Editing a nanobody against an SDR family oxidoreductase

A methionine stood out at this site, on a helix lined with alanines and aspartates, next to a strand. The target was an SDR family NAD(P)-dependent oxidoreductase from Enterobacteriaceae, possibly just one domain of it.

Target sequence: MKLDLTGKVAVVSGSTSGIGQGIAAGLAKAGATVVVVGRKQRGVDDSMAAIATQTPTASLRGVVADLSTEDGVAALIAAVPT

Starting nanobody: QVQLQESGGGSVQPGGSLTLSCAASGYTENTLFMGWFRQAPGKENEGVAAIYSSNGKPTYADSVKGRFTISRDNAKDTVYLRMNSLKPEDTAIYYCASLNRLYNYYDYKQYWGQGTQVTVSS

Predicted starting complex, target first:
């Protein structure tokens, strides 16, 4: 695959598993910044590690946030790179 | 901020064994995993094995399951990769890697060693 996603941002859930983690790893390998969001630090950390054990990664960012709340959505927006 | 140093590489015959080690130093507090990647000539870098810091759980690439074992010492700053039943396709430069959550709690960074060569040939 010849994708170059440098400068793109992919947002993924920290509860993502299996195929979703493989897709996130592929996007990271193509140069995207992958932002993992989840309600708990452990879930974000686990998903982050699962992605990073599969491939070299240029940029990974994690957000602990509850997206059902205004504060959680604001935290995600603030963490997305510009 | 984290330094990783590999050792234990070398040449062996098919069916042989080697053990690699990786020592971490510097700021290691928020390490999420330590593990191994490899790059064979003409191939992309691929994950081989990792051990998660939170629970000590190992994970392995399908191509090495049952032949390789990852472990860590009690201080959790050194990991080992015991490689048994080595095959010519295991020939590669093996890199130690870690993933750390940085102080801002948003950024995560992979750290890499310099690599150690493993050669499996007759």
């Amino acid at each position: 695959m010849k994708l170059d996603l440098t400068g793109k941002v992919a947002v993924v859930s920290g509860s993502t598993s299996g195929i979703g983690q493989g897709i996130a790893a592929g996007l990271a390998k193509a140069g995207a910044t992958v932002v993992v969001v989840g309600r708990k630090q452990r879930g974000v950390d686990d998903s982050m590690a699962a992605i990073a054990t599969q491939t070299p990664t240029a940029s990974l960012r994690g957000v602990v946030a509850d997206l059902s709340t205004e504060d959680g959505v604001a935290a995600l927006i603030a963490a997305v790179p510009t | 901020q984290v330094q990783l140093q590999e050792s234990g590489g070398g040449s062996v015959q098919p069916g042989g064994s080697l053990t690699l080690s990786c020592a971490a130093s510097g700021y290691t507090e928020n390490t999420l995993f330590m593990g191994w990647f490899r790059q064979a000539p003409g191939k992309e870098n691929e994950g081989v094995a990792a051990i998660y810091s939170s629970n000590g759980k190992p994970t392995y690439a399908d191509s090495v399951k049952g032949r390789f074992t990852i472990s860590r010492d009690n201080a959790k700053d050194t990991v080992y990769l015991r490689m048994n039943s080595l095959k010519p396709e295991d020939t590669a430069i093996y890199y130690c890697a870690s993933l750390n959550r940085l102080y801002n709690y948003y950024d995560y960074k992979q750290y890499w060693g310099q690599g150690t060569q493993v050669t499996v040939s007759s």

Every structure and every shift in binding came from computation, not measurement. Numbering ran sequentially along each chain, without an antibody scheme. All edits were in the nanobody, and each mutant was built on and compared with the incumbent, the best design so far.

The first mutant carried Arg101→Leu and Tyr108→Ile, both in CDR3, and predicted binding was far weaker. Arg101 had formed a salt bridge with the target's Asp45. Tyr108 had hydrogen-bonded to target Gln41 and Asp45 while lying against Met48. Hydrocarbon side chains could not supply those polar bonds, a plausible cause, although the mutant could not be placed reliably.

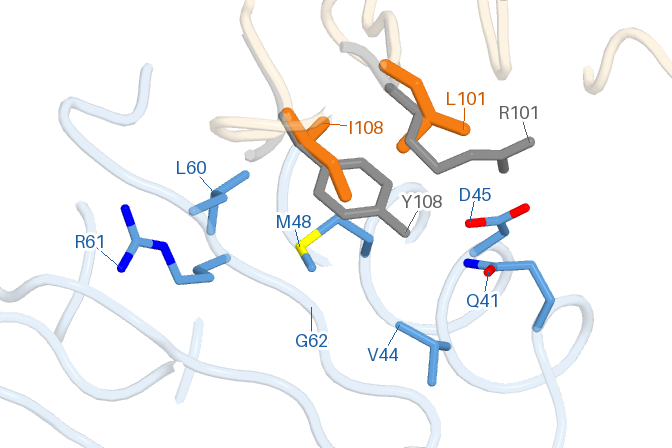
Tyr108→Ile and Arg101→Leu overlaid on the earlier pose, with old side chains gray, new ones orange, and target residues, including Gln41, Asp45 and Met48, blue. Only one of the repeated predictions is pictured each time, with dashes for its possible hydrogen bonds; the discussion ignores those that don't recur across predictions.

Pairing Phe33→Ile in CDR1 with Tyr108→His was expected to reduce affinity sharply. Phe33 had covered Ala49, Ala52 and Thr53 on the target helix. Histidine may have been too short to replace the tyrosine, but no dependable pose emerged to show it.

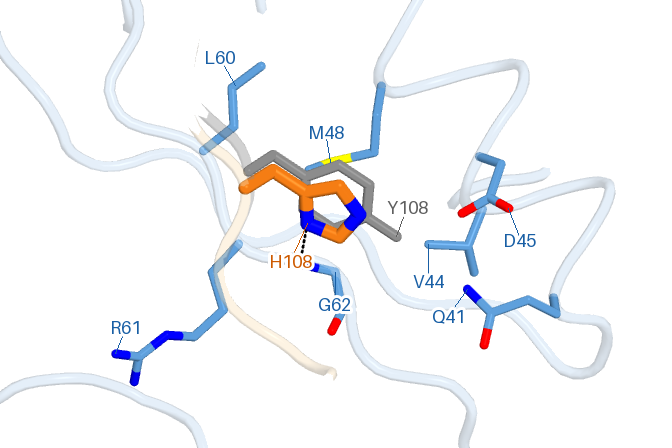
Tyr108→His beside target Gln41, Asp45 and Met48.

With Leu32→Val, Pro58→Thr and Tyr105→Ser, one edit in each CDR, predicted affinity increased, and this mutant became the incumbent. Leu32 had rested against the target's Asp45, and valine touched Ala49 as well. Neither Thr58 nor Ser105 made steady contact. Elsewhere, binder Tyr52 gained packing against target Asp46, while binder Gln110 lost some packing. The gain could not be assigned to one edit.

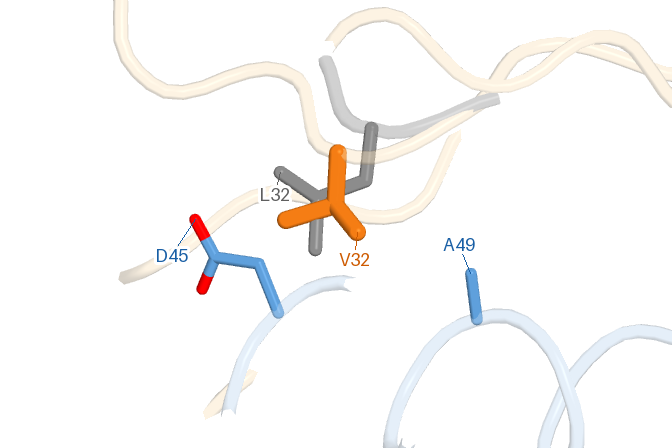
Leu32→Val beside target Asp45 and Ala49.

Next came Ser54→Leu, Thr59→Gln and Tyr106→Val, which underperformed badly in silico. In CDR2, Ser54 had hydrogen-bonded to the target's Asp46, while Thr59 had no steady partner. In CDR3, Tyr106 had spread across target Arg61, Val63, Ala78 and Ala79. Losing either the serine hydroxyl or the broad ring could have mattered, but the new pose was uncertain.

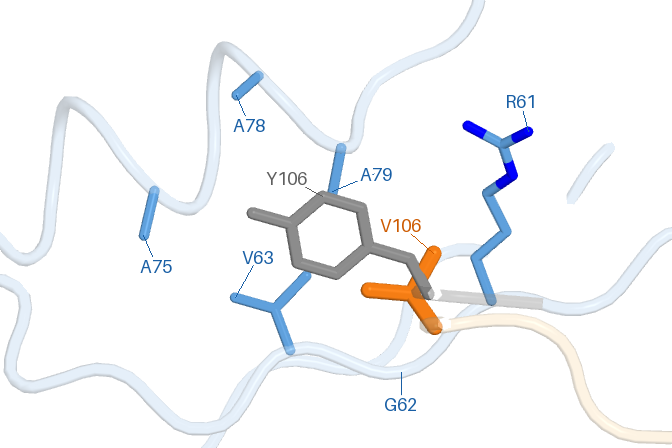
Tyr106→Val beside target Arg61, Val63, Ala78 and Ala79.

Phe33→His, Tyr52→Pro and Leu99→Gly together also made predicted binding much weaker. His33 kept only Ala49 among its target partners, and Pro52 merely grazed Asp46. Glycine gave up the CDR3 leucine's contacts with target Met48, Ala52 and Leu60. Together they seemed to leave too much of the helix uncovered.

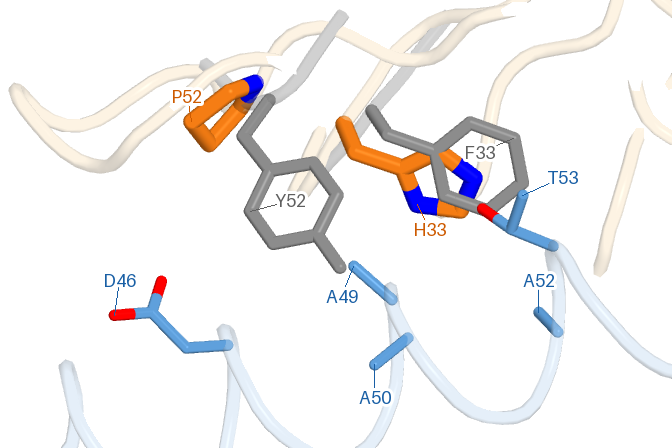
Phe33→His and Tyr52→Pro beside target Asp46, Ala49, Ala52 and Thr53.

The single edit Tyr103→Leu left predicted affinity essentially unchanged and was not kept. Although this position lay in CDR3, neither side chain engaged the target steadily, which probably explained the indifference.

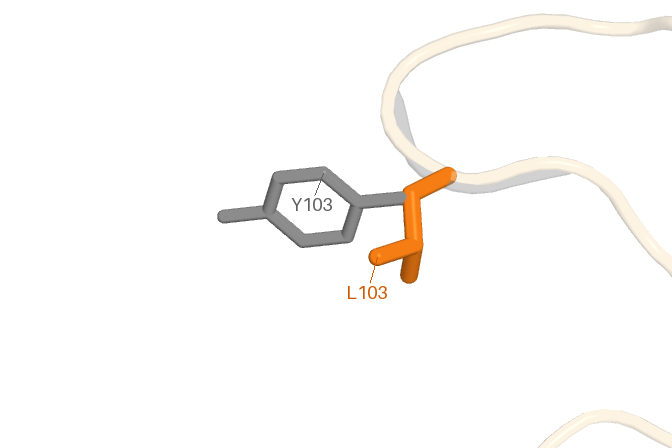
Tyr103→Leu, with no target residue near enough to draw.

The mutant with Thr31→Ile and Phe33→Val outperformed the incumbent in silico and replaced it. Position 31 had no lasting contact before or after. Val33 still met the target's Ala49 and Thr53 but no longer Ala52, so a large ring was apparently unnecessary there. New contacts from binder Phe37 to target Thr55, and from binder Gln110 to the backbone of target Ala58, suggested that the nanobody had settled a little differently.

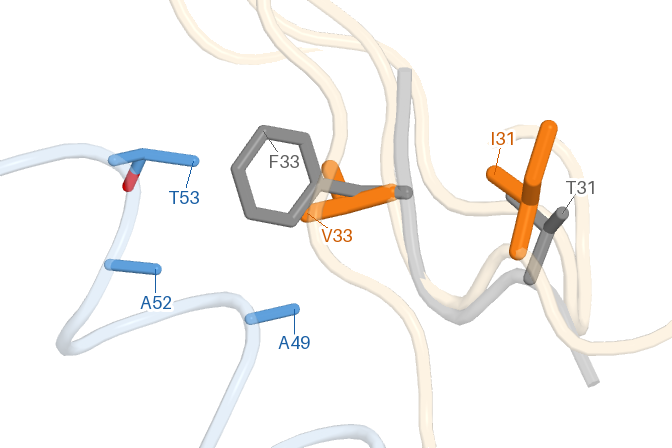
Phe33→Val and Thr31→Ile, shown with target Ala49, Ala52 and Thr53.

Ala50→Ile, Leu99→His and Tyr108→Asp were expected to hurt severely. The binder's Ala50 had sat against target Thr53, and both Leu99 and Tyr108 against Met48. No credible pose was found. By inference, the edits put polar groups on a greasy patch and a negative charge near the target's Asp45.

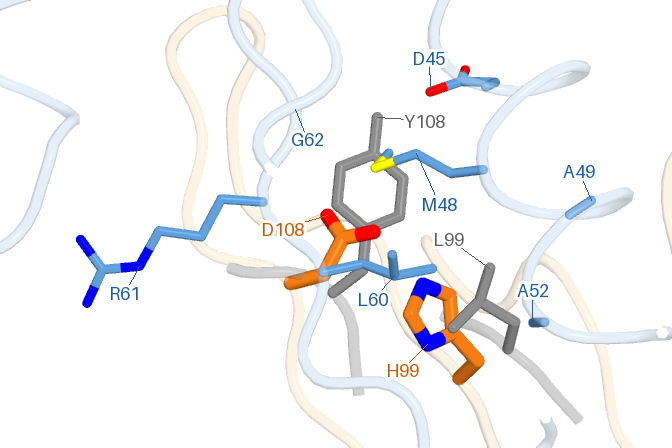
Tyr108→Asp and Leu99→His beside target Asp45, Met48 and Ala52.

Gln110→Met, alone in CDR3, gave stronger predicted binding and was carried forward. Glutamine had hydrogen-bonded to the target backbone at Ala52, Thr55 and Ala58, whereas methionine nestled against Ala52 and Pro56. Burying a polar amide carries a cost in shed water, so nonpolar packing may have been the better bargain. The gain came despite losses elsewhere, including a salt bridge from binder Glu44 to target Lys29.

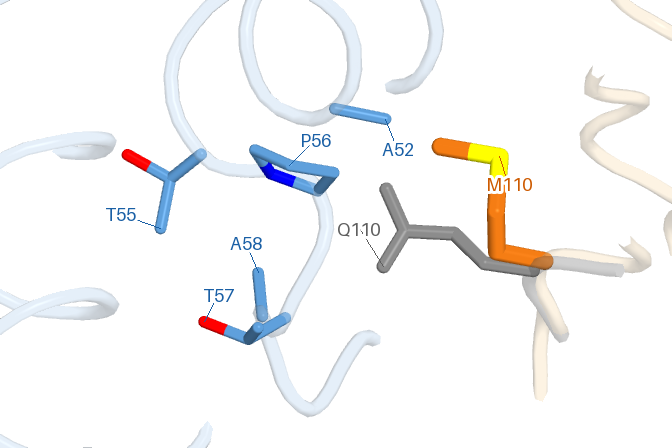
Gln110→Met beside target Ala52, Thr55, Pro56 and Ala58.

Predicted affinity decreased steeply with Tyr52→Ser, Ser54→Arg and Tyr106→Phe. Ser52 lost the tyrosine's hold on target Asp46 and Ala49. Arg54 formed a salt bridge with target Asp45 but gave up the serine's contacts with Arg42 and Asp46. Phe106 preserved the tyrosine's contacts, so suspicion fell mainly on the CDR2 edits.

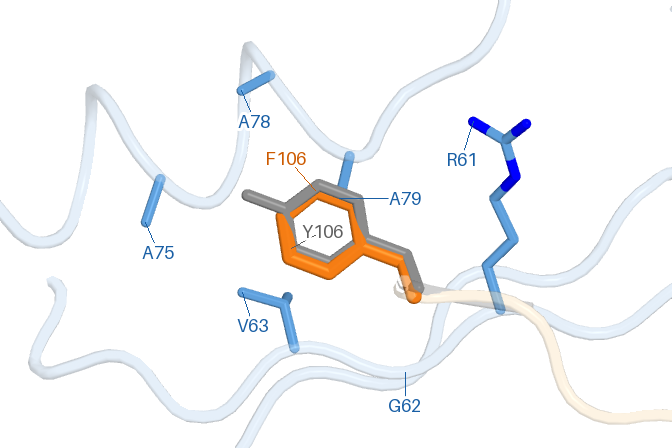
Tyr106→Phe beside target Arg61, Gly62, Val63 and Ala79.

Leu99→Met with Met110→Ala underperformed by a wide margin in silico. Met99 kept the target's Ala52 but lost Met48, and Ala110 only brushed Pro56. Both replacements were nonpolar, which suggested that shape and reach mattered too.

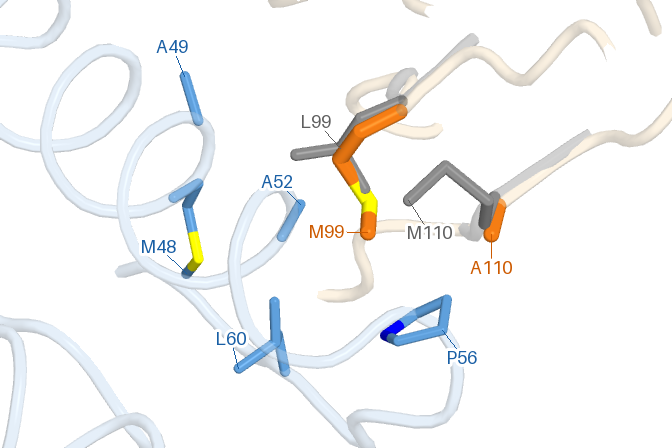
Leu99→Met and Met110→Ala beside target Met48, Ala52 and Pro56.

Val32→Ala and the reversal Met110→Gln were expected to reduce affinity greatly. Ala32 still touched the target's Asp45. The restored glutamine, however, only skimmed target Ala52 and the loop around Pro56 without recovering its earlier hydrogen bonds, and binder Tyr108 lost its packing against Arg61. This fitted a preference for methionine, though the alanine may have contributed.

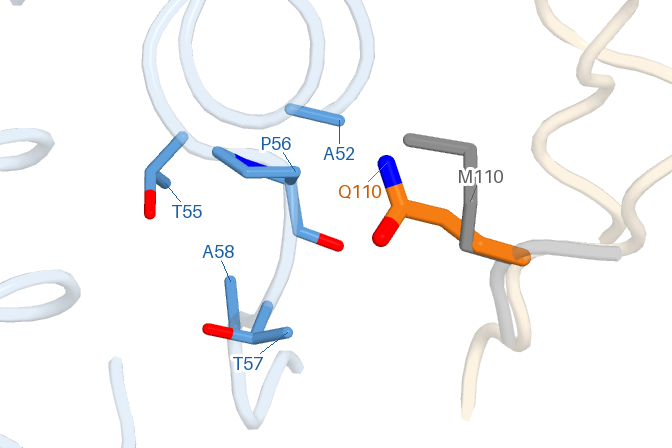
Met110→Gln beside target Ala52, Thr55, Pro56 and Thr57.

For Val32→Ala, Leu99→Phe and Arg101→Ile, predicted binding was again far weaker. Isoleucine could not reproduce the arginine's salt bridge to target Asp45, and phenylalanine may have crowded the space by Met48 and Ala52. Without a trustworthy pose, both explanations remained conjecture.

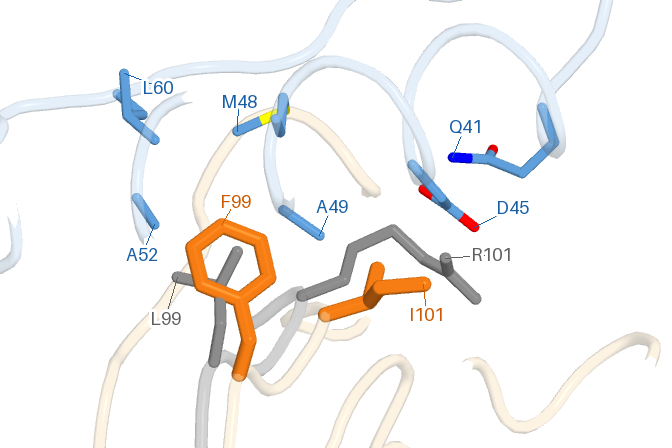
Leu99→Phe and Arg101→Ile beside target Gln41, Asp45, Met48 and Ala52.

Val32→Ile, Tyr52→Phe and Tyr108→His brought a large decrease in predicted affinity. Ile32 and Phe52 retained their predecessors' contacts. His108 still lay against the target's Met48 and kept the backbone hydrogen bond with Leu60, but it lost the bonds to Gln41 and Asp45 and the packing against Arg61. That pointed to the tyrosine's reach and hydroxyl, although no mutant isolated this edit.

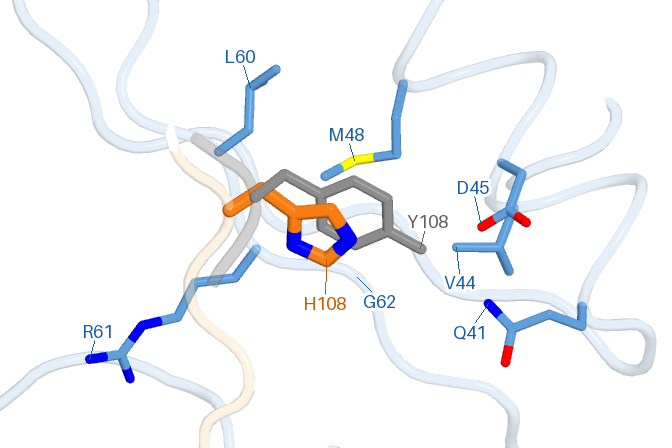
Tyr108→His beside target Gln41, Asp45, Met48 and Leu60.

A mutant combining Val33→Trp, Tyr106→Leu and Tyr108→Gly fell far below the incumbent in silico. The two tyrosines had made backbone hydrogen bonds with target Gly62 and Leu60, respectively. Removing both rings may have loosened that pairing, and tryptophan may have been too bulky beside Ala49, but the model settled on no convincing arrangement.

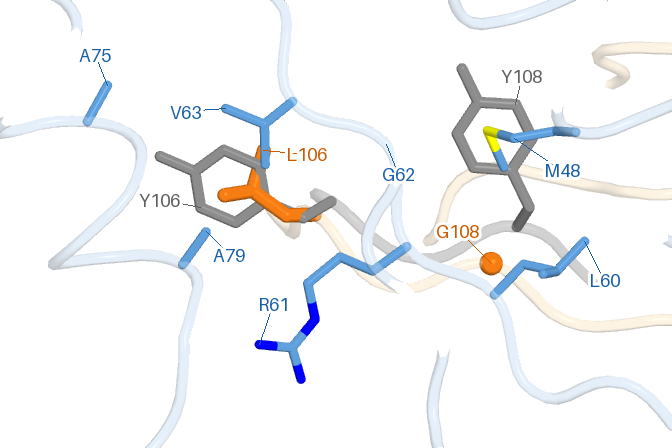
Tyr106→Leu and Tyr108→Gly beside target Met48, Leu60, Arg61 and Val63.

Tyr106→Arg, Tyr108→Asn and Met110→Asn were likewise expected to hurt greatly. Side chains that had covered the target's Val63, Met48 and Pro56 became much more polar, and Arg106 risked repulsion from target Arg61. The pose was too uncertain to confirm either effect.

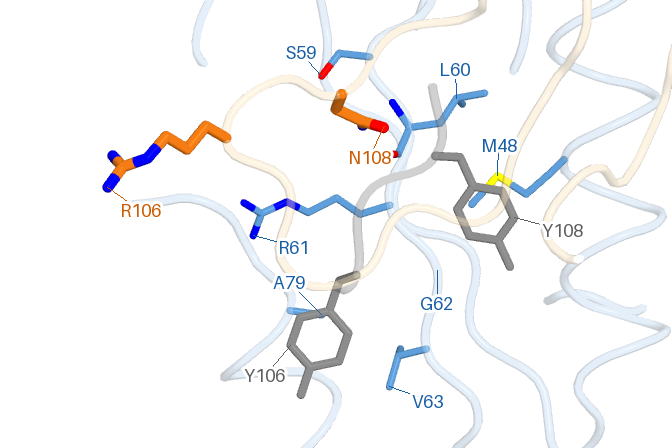
Tyr108→Asn and Tyr106→Arg overlaid on the earlier pose, beside target Met48, Arg61 and Val63.

The best design overall was therefore the incumbent established by Gln110→Met, which also carried Thr31→Ile, Leu32→Val, Phe33→Val, Pro58→Thr and Tyr105→Ser. Its predicted binding was far stronger than that of the starting nanobody, and its interface was modelled with confidence.

Final sequence: QVQLQESGGGSVQPGGSLTLSCAASGYTENIVVMGWFRQAPGKENEGVAAIYSSNGKTTYADSVKGRFTISRDNAKDTVYLRMNSLKPEDTAIYYCASLNRLYNSYDYKMYWGQGTQVTVSS

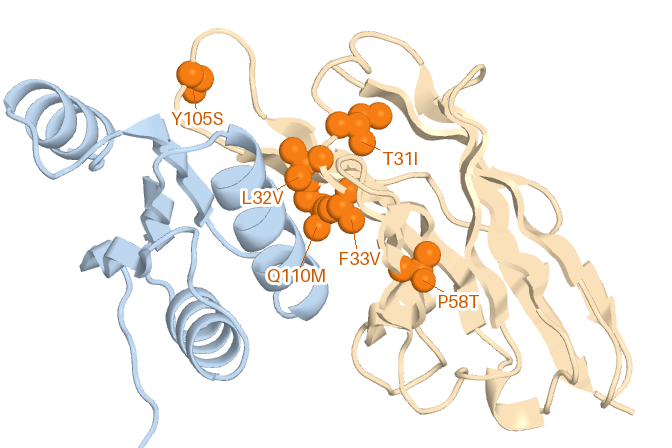
The final complex, with the target pale blue, the binder pale orange, and side chains that differ from the start as orange spheres.

What, then, did this target want? The predictions favored a CDR3 that paired its backbone with the target's Leu60 and Gly62 and covered the nearby nonpolar surface. That meant tyrosine at binder position 108, lying on Met48 and bonding to Gln41 and Asp45, and an aromatic ring at 106. It also meant leucine at 99 against Met48 and Ala52, and methionine at 110 against Ala52 and Pro56, the only gain traced to a single edit. Binder Arg101 and Asp107 supplied the opposite charges for target Asp45 and Arg61.

Along the helix, the favored design used compact valines at binder positions 32 and 33, a ring at 52, and a small hydrogen-bonding serine at 54. The predictions argued against shrinking the CDR3 rings, removing the charge at 101, or putting small or polar residues at 99 and 110. Because those warnings came mostly from combined edits, they were firmer for the combinations than for any one position.